Editing a nanobody against a CobQ/CobB/MinD/ParA domain protein

The target is a CobQ/CobB/MinD/ParA nucleotide binding domain-containing protein from Sphingomonadales.

Target sequence: MAVILCHSPKGGTGTTFLAAQLALAFADRNRDVTVISTAMNDSLPLHLALPPAVTLPDLEGQAEDAVMVQGIDLRNCARAPRDPDFVPMLQDAGLLSPASERVLIIDVPSGERGLAQRLLPFASLHLCALTPAPDCVALLPQFHEELGEGALDQTLFLVNCLDETRRLARHTTAFLRELFGANLIGRVRQDESVVEALAMLQTLGRYAPSSAALADVTEIAEHVLLRLAAQAELAPQPAPAQQPQTGDIAPAGKSRAA

Starting nanobody, numbered sequentially along the chain: QVQLQESGGGLVQAGDSLRLSCAASGRTDSIHYMGWFRQAPGKEREFVAGISVGNGSAHYADFVKGRFTISRDNVKNTVYLQMNSLKPEDTAVYYCAANDKQYVVSWRSSDWYWGQGTQVTVSS

Folding the sequences together gives this model.
């Protein structure tokens, strides 16, 4: 099971960019990926270079109306923050099952604390993007309170939009490294290629394969995959699955292709 | 430039299994998605199952989920549809389809390269 919650203390820290880039990196490593955006003004399609008129289906849409980029299944559940049935719907779809081999990425806007709190018990990891700015750092105590007891074991931080030529950015980053230690897993350098790729309606990897930001998010994705693998090895092992004995003619398993 | 050849259709009885194959040739390195559609007499062509060439992610129409499995052999550029527990209502011409875009915005509305089709007939 790999449920990744992307939720950060402040808007504009690049959380949706991170969700998109992680999804692309996991798909490149042959993982079966679903990304759920929960924002009404959803920028996820733009970060994946989809045509501007494309509307993402919700979880109840017909299978033939799926929207996919590089095999990534894309959904928009903008009602999720106010929908008490959202978590039950994910459970009914098998997306929160411990036996699921799908990577589920859920992008939750910074202002939707209630939704993030409801999802945290099911998250394998929580990814938190920070900028190296005082207003973002000032929100950390309130954000930490909303994470609750034990959440730090599964919360991974990164510093986005880092310009190391600026003294304040260096000092803020040093403070965050001291504060979070091993849970600060990386940084994404400020890189104009990110905005340029959006303007050109291309993925970052296609537009600027030598981008510093691309290299940095690739490193973060590798770290995240290692943490997910380590968690799976430490988890209690389920009993071996019994072979179905009657009525099951199809190969057992999920909708994932072999 | 992309050509698709289906095989494996035939006449079977209800409850039987059948495996369809689709071999792609031509500009196969440009194919990003492959899938199966079907058309019963007097009905519109409908989506059955699809697969991403890159990561093998599979999608199924609601009416066949659990009975059919799509898979792909990356080396042979061949896609398979394993159909189990067949019913008379599964009787149709099954078409292989391929798409050279890196994204899909609805399986039924995308431009597809089509195979010639293979008949599947399920008798009572």
């Amino acid at each position: 099971m790999a449920v990744i919650l992307c939720h950060s203390p402040k808007g504009g820290t690049g959380t949706t960019f991170l969700a998109a880039q992680l999804a692309l990196a996991f798909a490149d490593r042959n993982r079966d990926v679903t990304v759920i955006s929960t924002a009404m003004n959803d920028s996820l399609p733009l970060h994946l270079a989809l045509p501007p008129a494309v509307t993402l289906p919700d979880l109840e849409g017909q299978a033939e109306d799926a929207v996919m980029v590089q095999g990534i299944d894309l959904r928009n559940c903008a009602r999720a923050p106010r929908d008490p049935d959202f978590v039950p719907m994910l459970q009914d779809a098998g997306l929160l099952s411990p036996a699921s081999e799908r990577v589920l990425i859920i992008d939750v806007p910074s202002g939707e604390r209630g939704l993030a709190q409801r999802l945290l018990p099911f998250a394998s990891l929580h990814l938190c993007a920070l900028t190296p700015a005082p207003d973002c750092v000032a929100l950390l105590p309130q954000f930490h309170e909303e994470l609750g007891e034990g959440a730090l074991d599964q919360t991974l931080f990164l510093v986005n939009c880092l310009d190391e030529t600026r003294r304040l950015a260096r000092h803020t980053t040093a403070f965050l490294r001291e504060l979070f230690g091993a849970n600060l897993i990386g940084r994404v350098r400020q890189d104009e290629s990110v905005v340029e790729a959006l303007a050109m309606l291309q993925t970052l990897g296609r537009y600027a394969p030598s981008s510093a930001a691309l290299a940095d998010v690739t490193e973060i994705a590798e770290h995240v995959l290692l943490r997910l693998a380590a968690q799976a090895e430490l988890a209690p092992q389920p009993a071996p699955a019994q072979q179905p004995q009657t009525g099951d003619i199809a190969p057992a398993g999920k909708s994932r292709a072999a | 430039q992309v050509q698709l050849q289906e095989s494996g259709g035939g006449l079977v009885q209800a409850g039987d299994s059948l495996r369809l194959s689709c071999a792609a040739s031509g500009r196969t390195d440009s194919i990003h998605y492959m899938g199966w559609f079907r058309q019963a007499p007097g009905k519109e062509r409908e989506f059955v199952a699809g697969i991403s060439v890159g990561n093998g992610s599979a999608h199924y129409a609601d009416f066949v989920k659990g009975r059919f499995t799509i898979s792909r052999d990356n080396v042979k550029n061949t896609v398979y549809l394993q159909m189990n527990s067949l019913k008379p209502e599964d009787t149709a011409v099954y078409y292989c389809a391929a798409n050279d875009k890196q994204y899909v915005v609805s399986w039924r509305s995308s431009d597809w390269y089509w195979g010639q089709g293979t008949q599947v007939t399920v008798s009572s």

All structures and binding effects here are computed rather than measured, and they may be mistaken.

Problem: What does S106R, in the binder's CDR3, do to the starting design?

Solution: Predicted binding is reduced. Ser106 hydrogen-bonds to the backbone of target Glu64. Arginine gives up that bond, lies against target Asp65 and makes a backbone hydrogen bond with Ala66 as the binder shifts. Although this target loop is acidic, no salt bridge forms, which suggests that a small hydroxyl fits here better than a long, positive side chain.

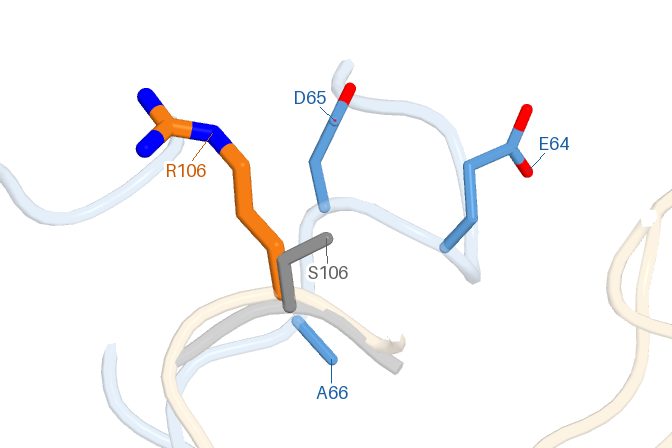
S106R near target Glu64, Asp65 and Ala66, with the old side chain gray, the new one orange and target residues blue. Each close-up shows one of several predicted models, with close polar atoms joined by dashes; the text goes by what most predictions agree on, which may be fewer bonds.

Problem: How does S57N, in CDR2, compare with the starting design?

Solution: It comes out behind in the prediction. Ser57 hydrogen-bonds to target Asp32, whereas asparagine rests against Asp32 and bonds to the backbone of target Gly71 instead. The binder moves, and its Asn55 loses its hold on target Arg31 and Gly71. The new bond apparently does not repay these losses.

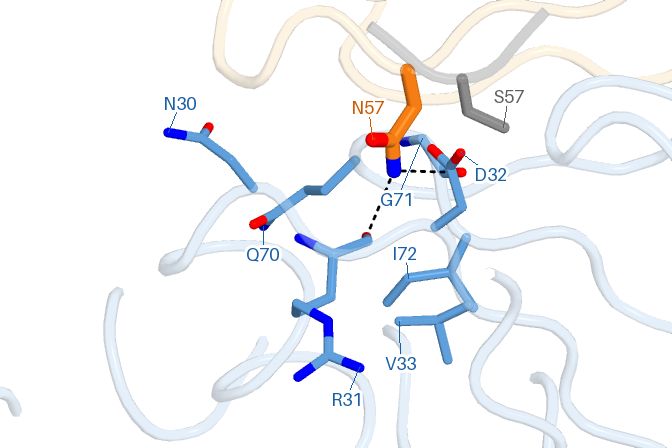
S57N with target Arg31, Asp32 and Gly71.

Problem: What happens with N55R, also in CDR2?

Solution: The edit is predicted to be deleterious. Asn55 sits against target Asn30 and Gly71 and hydrogen-bonds to the backbone of Arg31. The arginine design cannot be placed reliably, so its contacts are unknown. A long side chain may be hard to accommodate between these target loops.

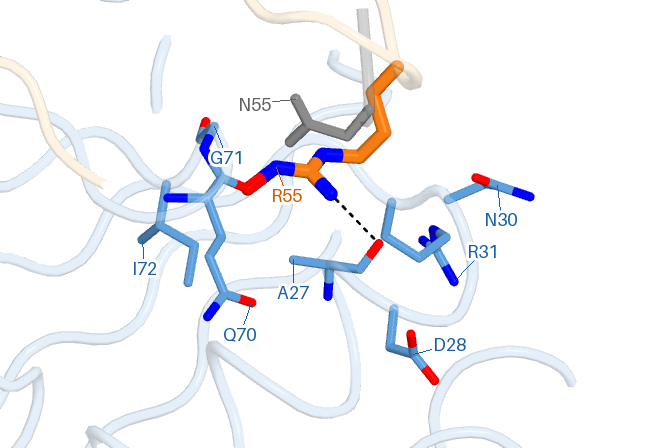
N55R with target Asn30, Arg31 and Gly71.

Problem: Binder Tyr33 lies in CDR1. What is the effect of Y33L?

Solution: Predicted binding is greatly reduced. The tyrosine lies against target Met68 and hydrogen-bonds to the backbone of Gln70 and Gly71. With leucine, no dependable binding arrangement emerges. Leucine is hydrophobic but shorter and has no hydroxyl, so it probably cannot do both jobs.

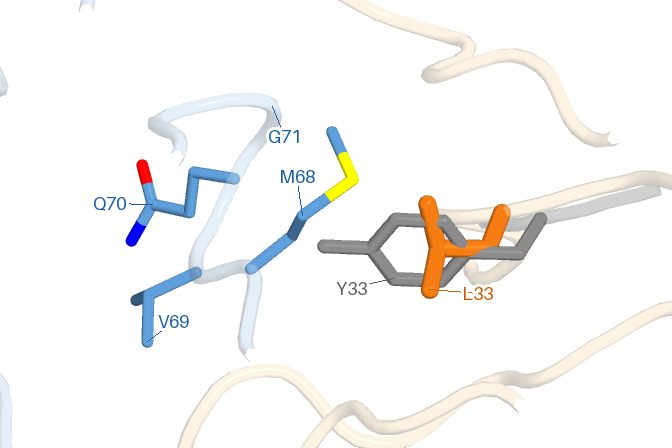
Y33L with target Met68, Gln70 and Gly71.

Problem: Does S109D, which adds a negative charge to CDR3, make a difference?

Solution: Predicted binding is essentially unchanged. Neither serine nor aspartate keeps a consistent contact with the target, which likely explains the tolerance. The starting design is still the best design so far.

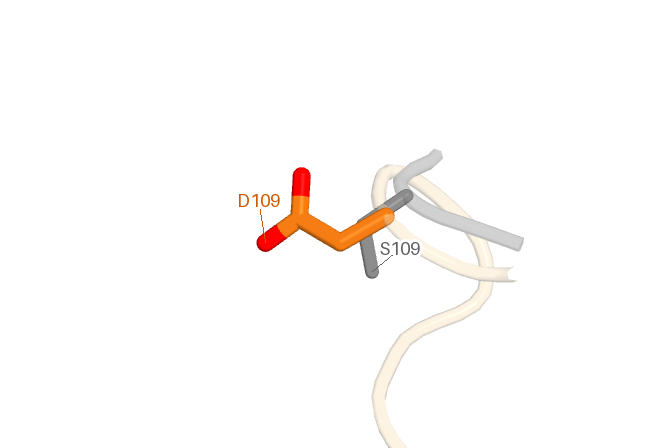
S109D, with no target residue close enough to be drawn.

Problem: How does R108P, one position earlier in CDR3, fare?

Solution: This design falls behind in the prediction. Arg108 lies along target Glu64 and forms salt bridges with Glu64 and Asp65, while proline makes no lasting contact. The binder shifts, breaking hydrogen bonds from its Ser106 to target Glu64 and from its Gln102 to target Arg206, and its Asn55 leaves target Gly71. Proline's rigid backbone may disturb the loop, so lost charge need not be the cause.

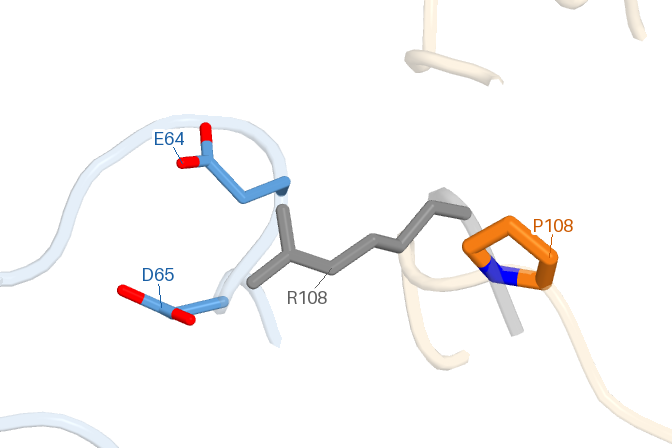
R108P with target Glu64 and Asp65.

Problem: What follows from Q102Y, in CDR3?

Solution: The edit is predicted to be beneficial. Binder Gln102 makes a backbone hydrogen bond with target Gln70 and also bonds to Arg206, on a target helix. In a shifted arrangement, tyrosine keeps the Gln70 bond and gives up the one to Arg206. It now contacts target Ala49 and Val69 and hydrogen-bonds to the Ala49 backbone, and this broader contact plausibly supplies the gain. Q102Y is carried forward in the best design so far.

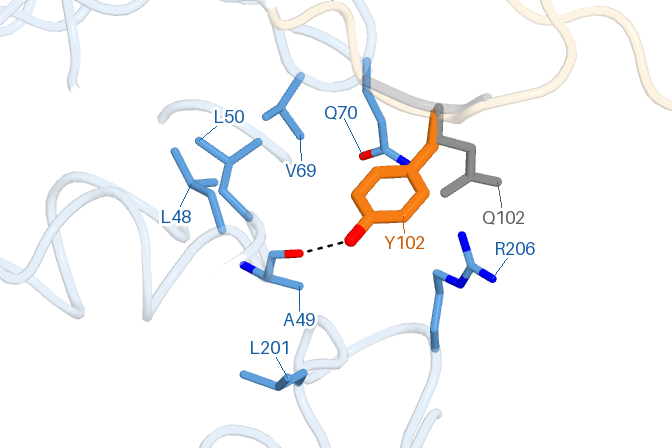
Q102Y with target Ala49, Val69, Gln70 and Arg206.

Problem: With Tyr102 in place, what does the CDR2 edit S52Q do?

Solution: It is predicted to be neutral. Ser52 only grazes target Gln70 and Gly71, and the longer glutamine settles against both. Meanwhile, binder Asn55 trades its hydrogen bond to the target's Arg31 backbone for one to the Gln70 backbone. The fuller contact brings no clear benefit, and the edit is not kept.

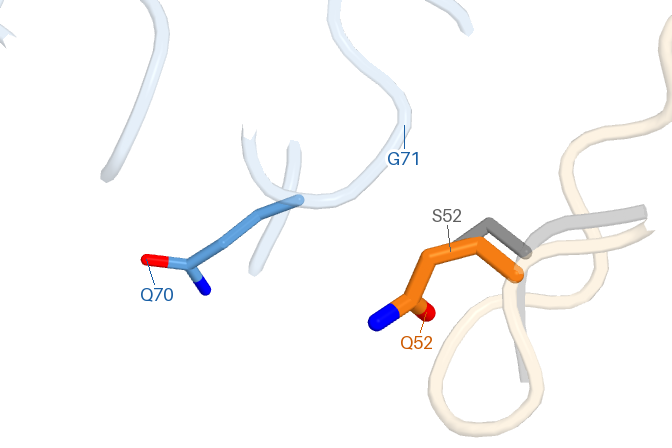
S52Q with target Gln70 and Gly71.

Problem: What about a smaller side chain at binder position 55, through N55S?

Solution: Predicted binding is reduced. Asn55 touches target Asn30 and bonds to the Arg31 backbone, but serine merely brushes target Ala27, Asn30, Gln70 and Gly71. Binder Tyr102 gains contact with target Arg206, without making up the difference. Serine seems too short to bridge the gap that asparagine spans.

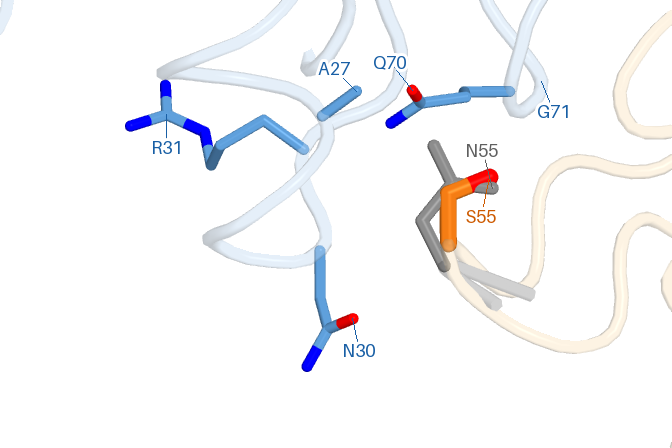
N55S with target Ala27, Asn30, Arg31, Gln70 and Gly71.

Problem: How does G54N, next door in CDR2, compare with the best design so far?

Solution: The two come out about level in the prediction. Binder Gly54 has only a glancing contact with target Asn30. Asparagine hydrogen-bonds to the backbone of target Ala27 and Gln70 and leans on Gln70. The contacts do not explain why this brings no gain, and glycine stays.

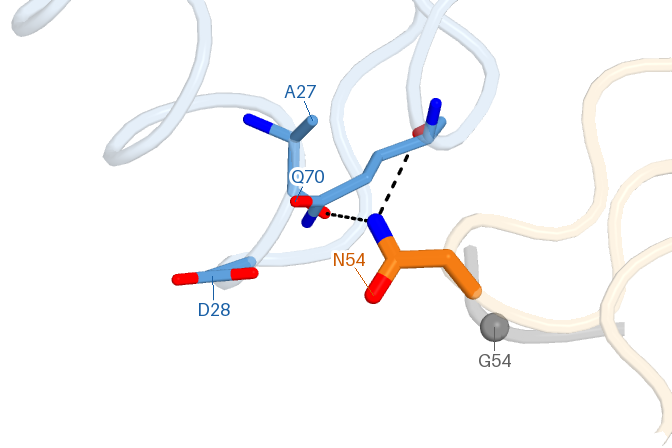
G54N with target Ala27 and Gln70.

Problem: What is the result of Y103I, in CDR3?

Solution: The edit is predicted to be strongly deleterious. Tyr103 covers a hydrophobic patch formed by target Leu50, Pro51 and Val69. The isoleucine design has no trustworthy placement on the target. A broad, flat ring probably spans this patch in a way that a short, branched side chain cannot.

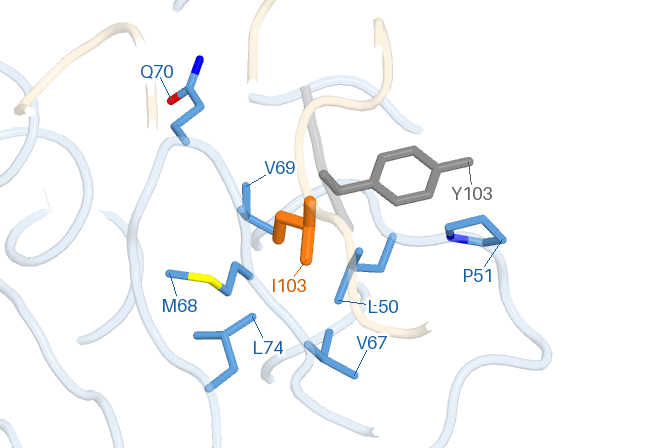
Y103I, overlaid on the earlier design's pose, with target Leu50, Pro51 and Val69.

Problem: What does an aromatic ring do at binder position 57, with S57Y?

Solution: It comes out far behind in the prediction. The serine's hydrogen bond to target Asp32 disappears, the binder is displaced, and tyrosine hardly reaches Asp32 or Gly71. Both side chains carry a hydroxyl, but the stiff ring seems unable to present it to the target's aspartate.

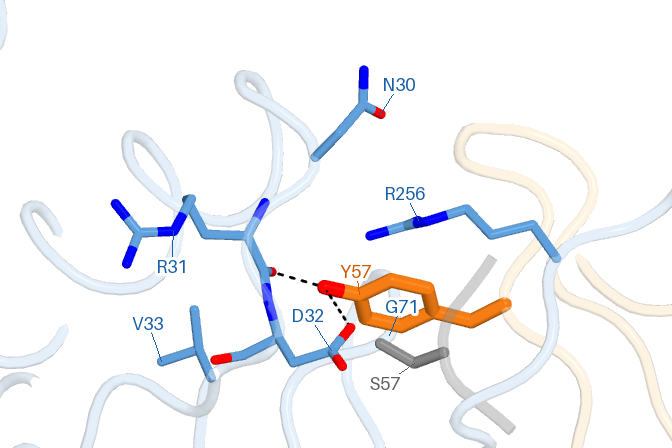
S57Y with target Asp32 and Gly71.

Problem: How does the CDR3 edit R108H fare?

Solution: Predicted binding stays about the same, and the edit is not kept. In the best design so far, Arg108 both touches target Glu64 and forms a salt bridge with it. Histidine retains the contact without the salt bridge, and the binder adjusts its position. The charge therefore looks dispensable, and proline's earlier cost may have come from its backbone constraint or from losing contact altogether.

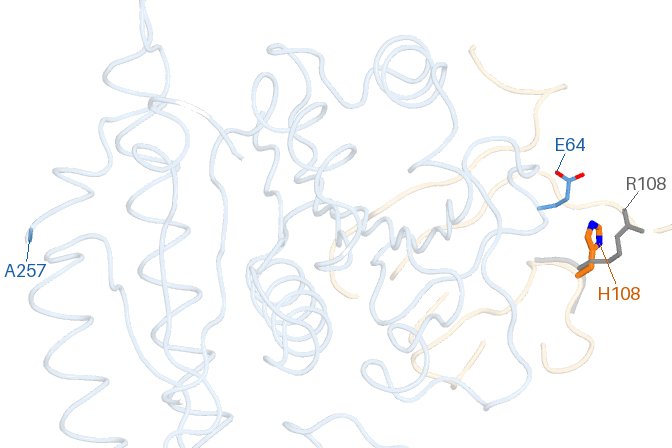
R108H with target Glu64.

Problem: What happens when S57R in CDR2 is combined with V104I and S109D in CDR3?

Solution: Predicted binding is improved. Where Ser57 bonded only to target Asp32, arginine forms salt bridges with Asp32 and Asp73 and hydrogen-bonds to target Thr34 and the Val33 backbone, although it also approaches the like charge of target Arg102. Binder Ile104 keeps valine's backbone hydrogen bond with target Met68, and binder Asp109 still has no regular partner. Binder Asn55 loses its contacts with target Asn30 and Arg31.

Arginine's fit to the acidic pair is a plausible source of the gain, and S109D alone was neutral earlier, but this design cannot separate the edits. All three join Q102Y in the best design so far.

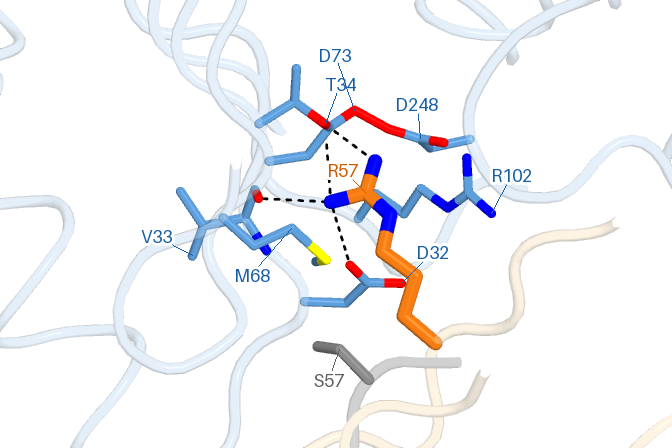
S57R with target Asp32, Val33, Thr34, Asp73 and Arg102.

Problem: With Arg57 now nearby on the binder, what does N55R do?

Solution: It is predicted to be deleterious here too. Asn55 now rests against target Asp32 and bonds to the Gly71 backbone. Arginine instead contacts target Asn30 and forms a salt bridge with target Glu101 as the binder repositions. Since serine also fell behind, the site appears to prefer a mid-sized polar side chain that can bond to the target's backbone.

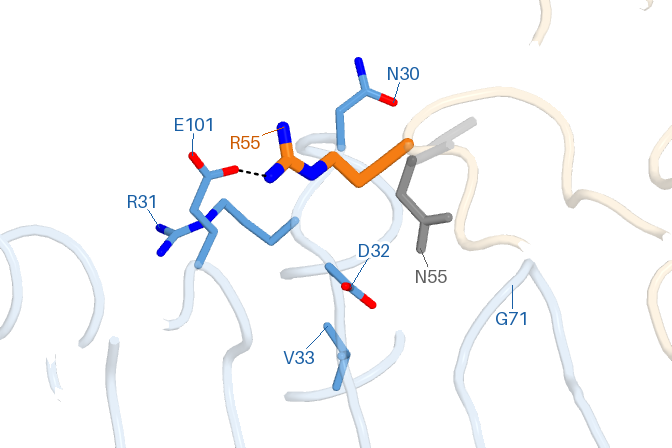
N55R with target Asn30, Asp32, Gly71 and Glu101.

Problem: What is the effect of Y102E, which swaps a CDR3 ring for an acid?

Solution: The design comes out ahead in the prediction. Binder Tyr102 touches target Val69 and Arg206 and bonds to the Ala49 backbone. Glutamate gives up the Val69 and Ala49 contacts but, with a shift of the binder, forms a salt bridge with Arg206. It also keeps the backbone bond with target Gln70 and lies against that residue. Pairing charges with Arg206 seems to be worth more than either tyrosine's surface or the original glutamine's hydrogen bond. Glu102 is carried forward in the best design so far.

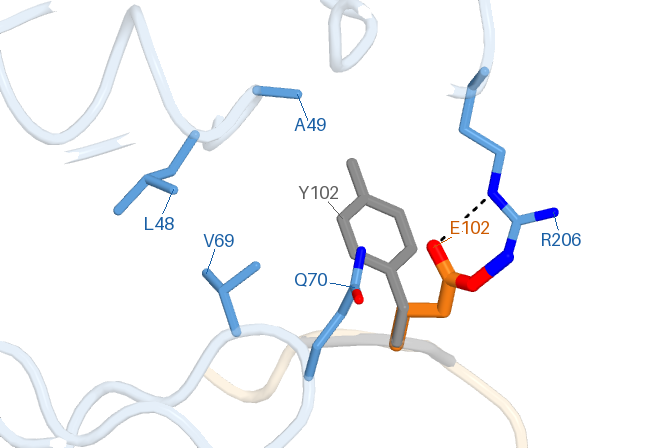
Y102E with target Ala49, Val69, Gln70 and Arg206.

Problem: How does R57W, in CDR2, compare?

Solution: Predicted binding is sharply reduced. Tryptophan contacts target Asp32, Val33, Met68, Asp73 and Arg102, but arginine's salt bridges to the aspartates and its hydrogen bond to target Thr34 are gone. The binder shifts, pulling its Asn55 off target Asp32 and its Ile104 off the side of target Met68. Even though a like-charge repulsion is removed, bulk appears to be a poor substitute for polar pairing here, as it was with tyrosine.

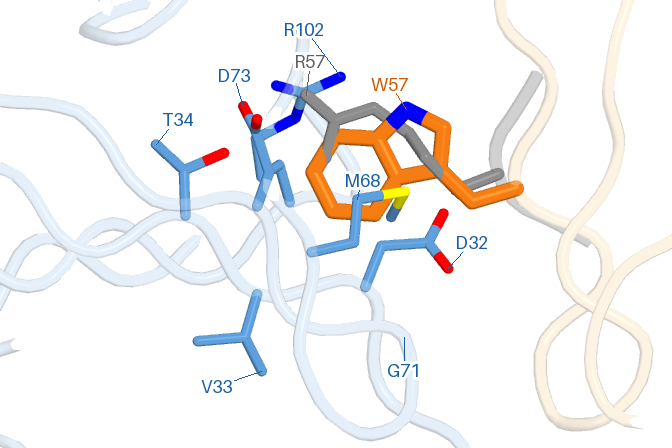
R57W with target Asp32, Thr34, Met68, Asp73 and Arg102.

The best design overall carries S57R, Q102E, V104I and S109D. It comes out far ahead of the start in the prediction, and its interface is modelled with confidence.

Final sequence: QVQLQESGGGLVQAGDSLRLSCAASGRTDSIHYMGWFRQAPGKEREFVAGISVGNGRAHYADFVKGRFTISRDNVKNTVYLQMNSLKPEDTAVYYCAANDKEYIVSWRDSDWYWGQGTQVTVSS

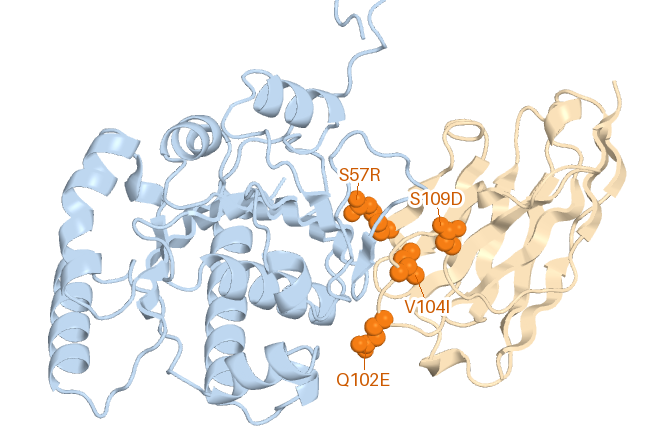
The whole final complex, with the target pale blue, the binder pale orange and the side chains that differ from the start as orange spheres.

The predictions favor a binder whose CDR3 follows the target from Glu64 to Gln70, with backbone hydrogen bonds from binder positions 102, 104 and 107. They favor tyrosine at binder position 33, against target Met68 and the Gln70–Gly71 backbone, and at binder position 103, over target Leu50, Pro51 and Val69. Smaller aliphatic replacements are predicted to be very costly at both. Binder Phe47, His59 and Val105 add contacts but were never varied.

Around this core, the predictions favor well-placed charges: glutamate at binder position 102 facing target Arg206, and arginine at binder position 57 facing target Asp32 and Asp73. Binder position 55 does best as asparagine, and 106 does better as serine than as arginine, both bonding to the target's backbone. Binder positions 52, 54 and 109 tolerate the polar edits tried, and 108 accepts histidine. The predictions argue against aromatic rings or asparagine at binder position 57, arginine or serine at 55, and proline at 108.